# A minibinder against thymidine kinase

The target is thymidine kinase.

Target sequence: MASLYFTYSAMNAGKSTSLLQVAHNYEERQQHVLLMTPALDDRAGKGRIASRLGIGRDAVSFTHRTDLAAVVRARYMQQAIDCVLIDEAQFLSEEQVWQLSSLADTDNIPVMCYGIRTDAFGNAFPGSAVLLAIADKLVEMKTICHCGRKATMSLRVDEQGNAIRMGQQIAIGGNDRYVSCCRKHWKEAMGLR

Starting binder sequence: GRRRSFRSLEEALEYYEEYFDSYRREFRRDYAPILSPDQVEELFDSYKEENLRAFRDFWAAFR

All structures and binding effects described here were inferred by computation rather than observed.

## Design 1: I34M and Y47H

Following I34M and Y47H, the complex showed improved predicted binding. In the binder's first helix, I34 had packed against target V22 and M112, whereas M34 made a backbone hydrogen bond to target N25. In the second helix, the smaller H47 still lay against target M141 and bonded to the K142 backbone, but lacked the tyrosine's bond to the M141 backbone. Binder F27 and Y31 also settled against M141, perhaps improving its burial. Both mutations were carried into the new reference.

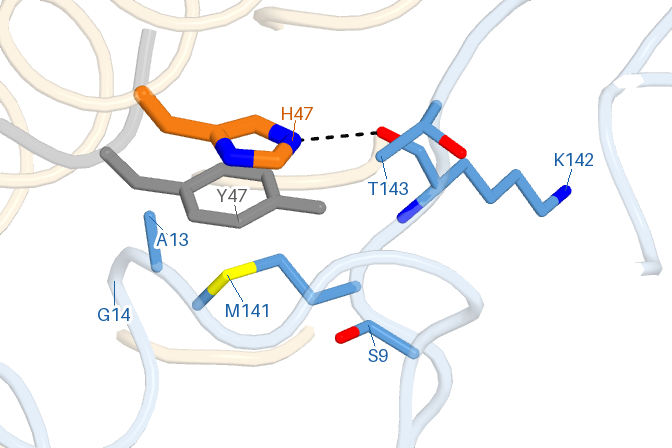
Y47H near target M141, K142 and T143, with the old side chain gray, the new one orange and target residues blue. Dashes in these pictures mark polar contacts in a single prediction; the discussion ignores those that don't recur across predictions.

## Design 2: E50D and A61L

For the binder carrying E50D and A61L, predicted association was on par with the reference. E50, in the second helix, had packed against target M11, A13 and R52 and formed a salt bridge with R52. The shorter aspartate only grazed them, suggesting that the bridge was dispensable. Position 61 remained peripheral, near target Q160. Neither mutation was kept.

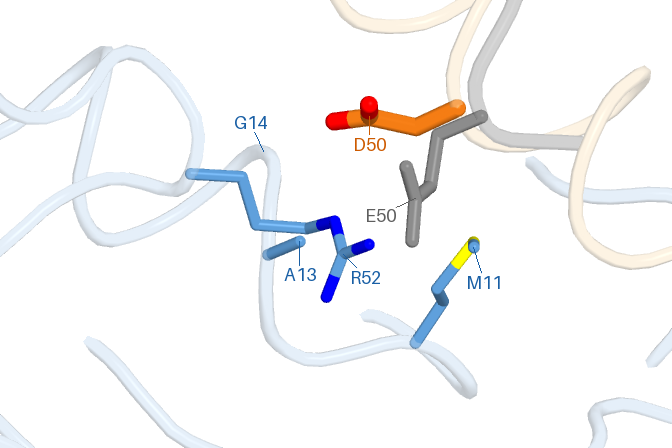
E50D with target M11, A13, G14 and R52.

## Design 3: R2Y and L43H

Under R2Y and L43H, predicted binding was far worse. Binder L43 had rested against target G14, T17, S18 and M141. Histidine gained a hydrogen bond to S18 but lost touch with G14 and M141, so a polar ring may have suited this site poorly. In the binder's N-terminal loop, Y2 packed against target H185, which arginine had only brushed. The pair was discarded.

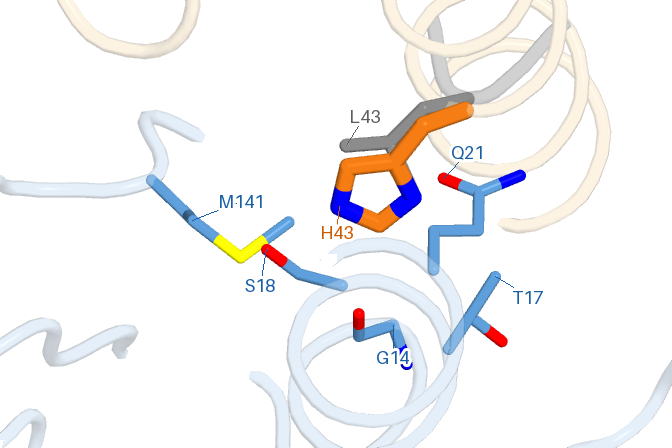
L43H with target T17, S18, Q21 and M141.

## Design 4: F20V and F58M

With F20V and F58M, the binder's modelled hold loosened greatly. Binder F20 had packed against target I144, and valine, probably too short, made no lasting contact. Binder M58 kept the phenylalanine's contact with target H146 and added C145, V179 and S180, but the wider reach did not rescue the design. The reference stood.

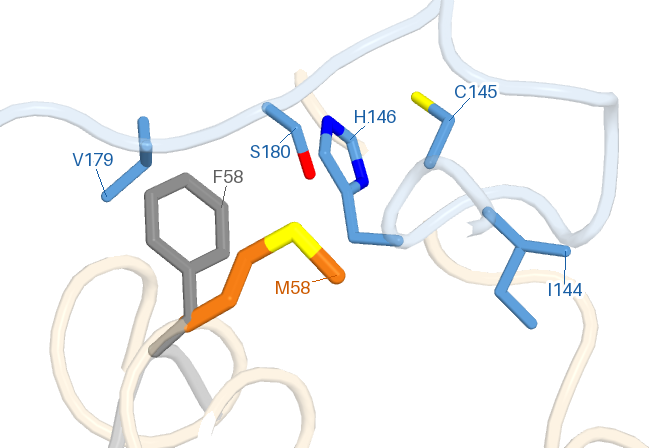
F58M near target C145, H146, V179 and S180, with the old binder overlaid on the new pose.

## Design 5: Y15F and F58Q

Following Y15F and F58Q, the complex showed impaired predicted binding. Without its hydroxyl, binder residue 15 lost a hydrogen bond to the target G148 backbone, and it also left I144. The polar Q58 touched target V179 instead of H146. Either change could have been responsible, and neither was retained.

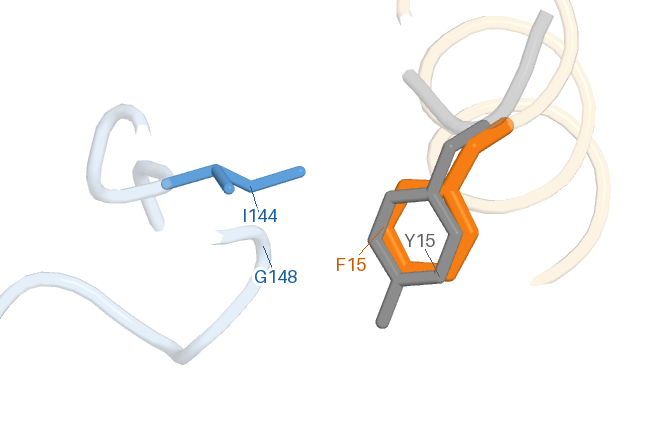
Y15F with target I144 and G148.

## Design 6: L43A and F55E

For the binder carrying L43A and F55E, predicted association was strongly disfavored relative to the reference. No reliable pose emerged, so the new contacts were unknown. Alanine removed most of the side chain that had met target T17, S18 and M141, while glutamate put a charge where a ring had packed against target H146. Both plausibly cost nonpolar packing, and both were dropped.

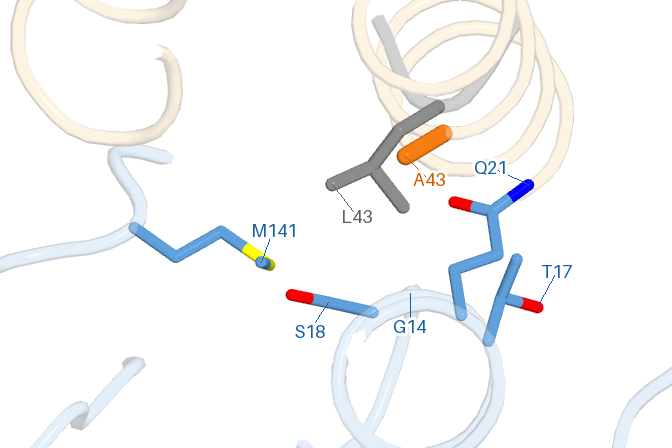
L43A with target G14, T17, S18, Q21 and M141.

## Design 7: E42D and F62Y

Under E42D and F62Y, predicted binding was essentially unaffected. Both positions lay in the binder's second helix, where E42 had only skimmed target Q21 and L53, and F62 target G161. Neither replacement made a persistent contact, but there had been little to lose. The reference was unchanged.

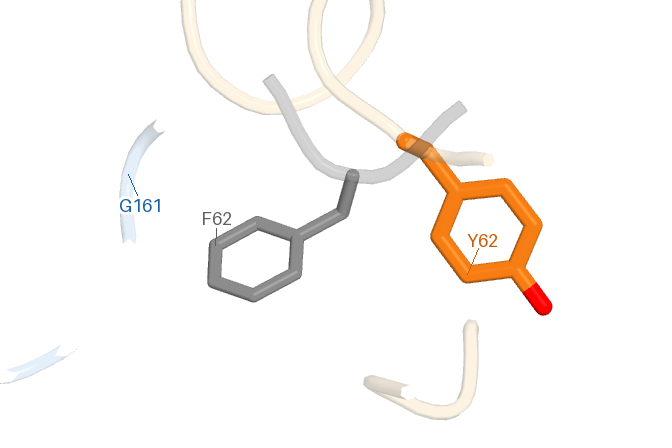
F62Y with target G161.

## Design 8: D30H and F62W

With D30H and F62W, the predicted hold loosened. Binder H30 packed against target V139, which aspartate had scarcely reached, while W62 found no stable partner. Binder Y31 lost its packing on V139 and M141, and F27 also left M141. The histidine may have disturbed better-placed neighbors along the first helix. The pair was not kept.

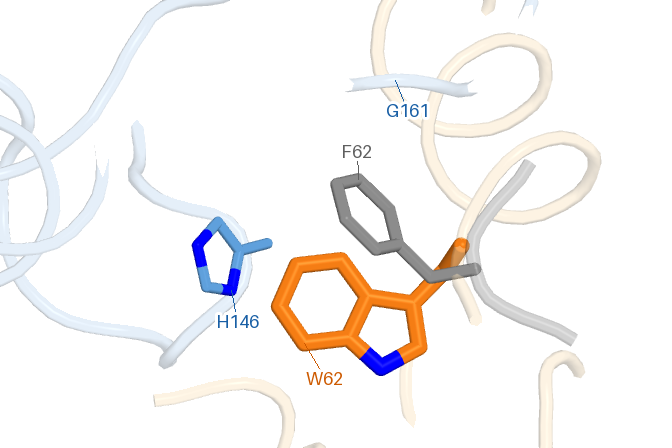
F62W with target H146 and G161.

## Design 9: Y19W and E50D

Following Y19W and E50D, the complex showed improved predicted binding. In the binder's first helix, Y19 had packed only against target I144, whereas the broader indole spread across K142, T143, I144 and K150. Binder D50 still touched target R52, without the glutamate's salt bridge. Since E50D had appeared in the neutral design 2, tryptophan was the likelier cause, although it was not tested alone. This design became the reference.

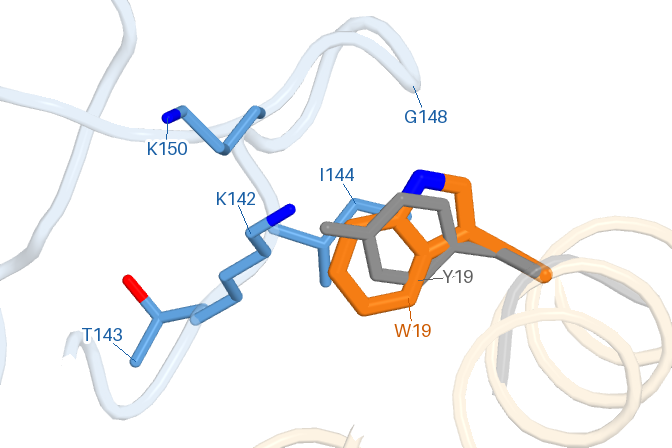
Y19W with target K142, T143, I144 and K150.

## Design 10: W19S and A32G

For the binder carrying W19S and A32G, predicted association fell far below that of the reference. Serine gave up the indole's broad packing and merely brushed target I144 and G148, consistent with a need for a large surface here. Binder position 32 had no regular contact before or after, though glycine could have destabilized the helix. Both mutations were rejected.

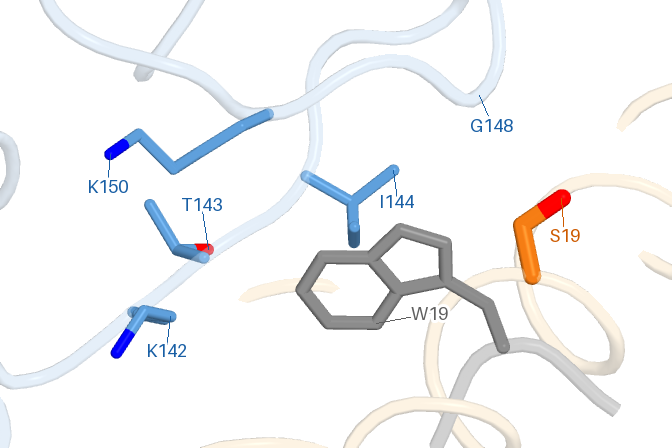
W19S with target K142, T143, I144, G148 and K150.

## Design 11: Y16N and L43F

Under Y16N and L43F, predicted binding was much worse. Binder Y16 had packed against target I144 and H146 and hydrogen-bonded to the backbones of C145 and H146. The shorter asparagine kept only the I144 contact. Binder F43 retained the leucine's partners and added target G14, but Y31 lost M141, possibly through crowding. Neither mutation advanced.

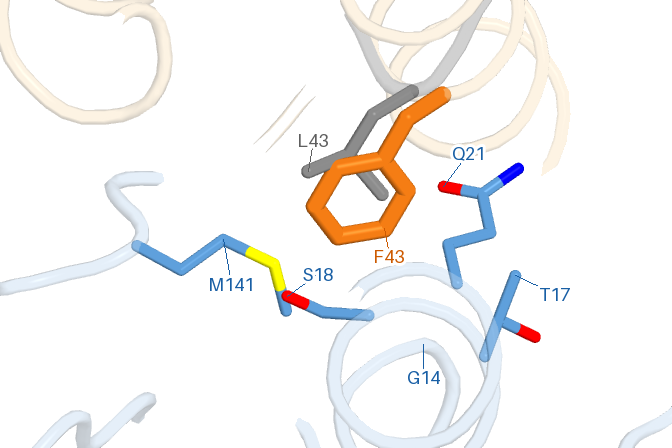
L43F with target G14, T17, S18 and M141.

## Design 12: R3I and Y15I

With R3I and Y15I, the modelled hold was about the same. In the binder's N-terminal loop, residue 3 exchanged target C147 and H185 for H146. Binder I15 lost the tyrosine's hydrogen bond to target G148 and most of its packing. That bond therefore seemed dispensable, pointing tentatively to F58Q as the liability in design 5. The reference remained.

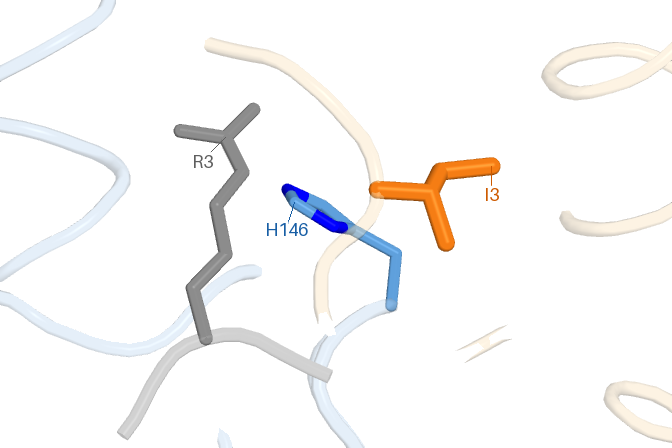
R3I near target H146, with the old binder overlaid on the new pose.

## Design 13: R4M and L35N

Following R4M and L35N, the complex showed weaker predicted binding. Binder L35, in the loop between the helices, had packed against target Q21 and V22. Asparagine hydrogen-bonded to Q21 instead, while binder E42 lost its own bond to that residue. M4 gave up the arginine's contact with target C147. The new polar contact apparently did not repay these losses, and the pair was set aside.

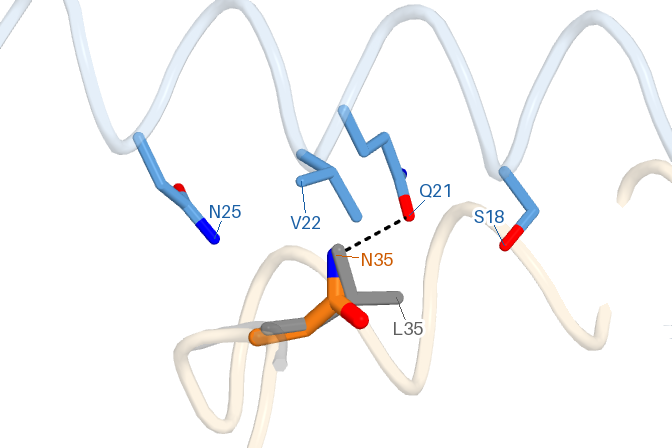
L35N with target S18, Q21, V22 and N25.

## Design 14: F20K and E42S

For the binder carrying F20K and E42S, predicted association was heavily disfavored relative to the reference. Like valine earlier, binder K20 failed to replace the ring against target I144, and Y16 lost its bonds to the target backbone. The short S42 could not maintain the glutamate's hydrogen bond to target Q21. The recurring loss at position 20 suggested that its ring mattered, and neither mutation was kept.

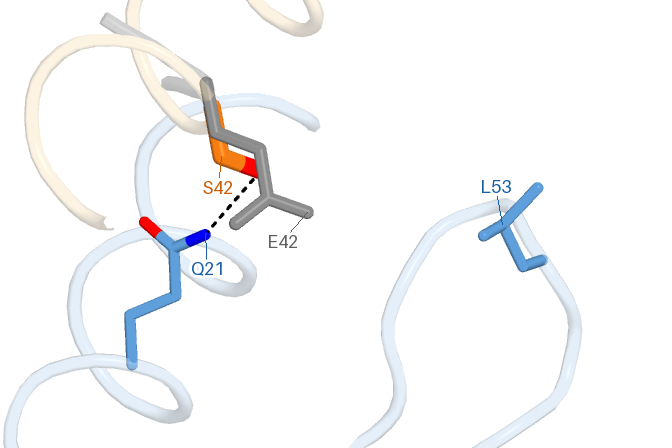
E42S with target Q21 and L53.

## Design 15: R3Y and E26R

Under R3Y and E26R, predicted binding was largely unaffected. Binder Y3 kept the contacts with target C147 and H185 and added R149, C182 and K184. In the first helix, E26R replaced a salt bridge to target K142 with neighboring positive charges. The effects may have cancelled, or both may have been small. The reference stood.

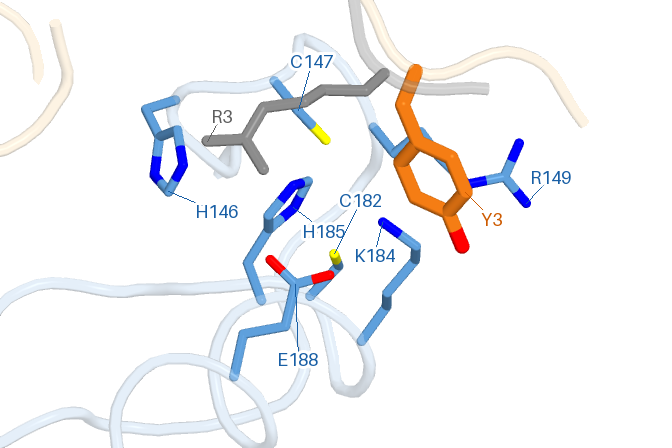
R3Y with target C147, R149, C182, K184 and H185.

## Design 16: Y31F and F55L

With Y31F and F55L, the predicted hold tightened. Binder F31 kept the tyrosine's packing on target V139 and M141 and added T7, so this largely nonpolar strand surface may have preferred a ring without a hydroxyl. Binder L55 only grazed target H146, where phenylalanine had packed, and its contacts offered no explanation for the gain. Both mutations were retained.

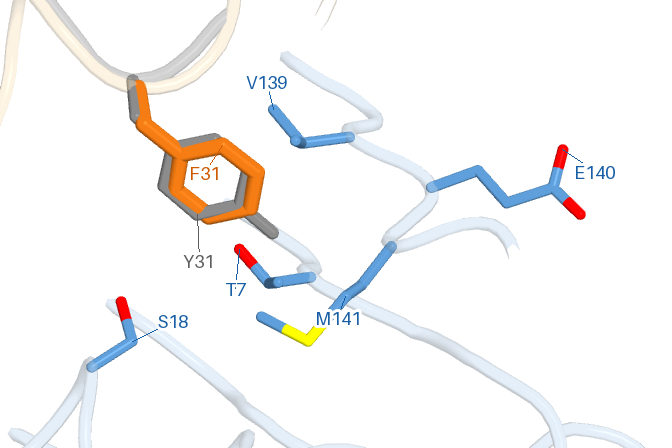
Y31F with target T7, V139 and M141.

## What the predictions favor

Design 16 was the best overall, with far better predicted binding than the start and a confidently modelled interface. It carried Y19W, Y31F, I34M, Y47H, E50D and F55L.

Final binder sequence: GRRRSFRSLEEALEYYEEWFDSYRREFRRDFAPMLSPDQVEELFDSHKEDNLRALRDFWAAFR

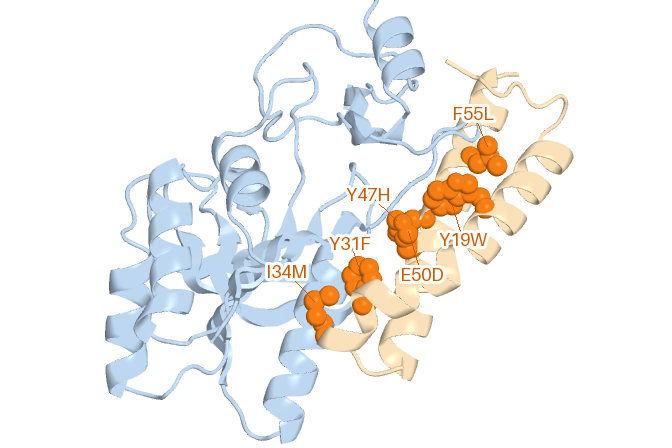
The whole final complex, with the target pale blue, the binder pale orange and side chains that differ from the start as orange spheres.

Because mutations came in pairs, individual preferences remain inferences. The predictions favor aromatic coverage of the target loop from K142 to G148: binder Y16, W19 and F20 around I144, and F58 against H146. The unvaried binder Y23, together with Y16, H47 and N51, supplies hydrogen bonds to the target backbone in and beside this loop.

At target M141, the favored arrangement combines binder F31, H47 and a medium-sized aliphatic residue at 43, where leucine fared better than smaller, polar or aromatic replacements. Binder M34 and L35 add nonpolar packing against target M112 and V22, while Q39 and E42 hydrogen-bond to target Q21.

Binder positions 3, 15 and 50 appear more tolerant, and salt bridges to target K142 and R52 seem less important than packing. The predictions argue against small or polar replacements at binder positions 16, 19, 20, 35 and 43, against giving up the ring at 58, and against assuming that an added contact means a better design.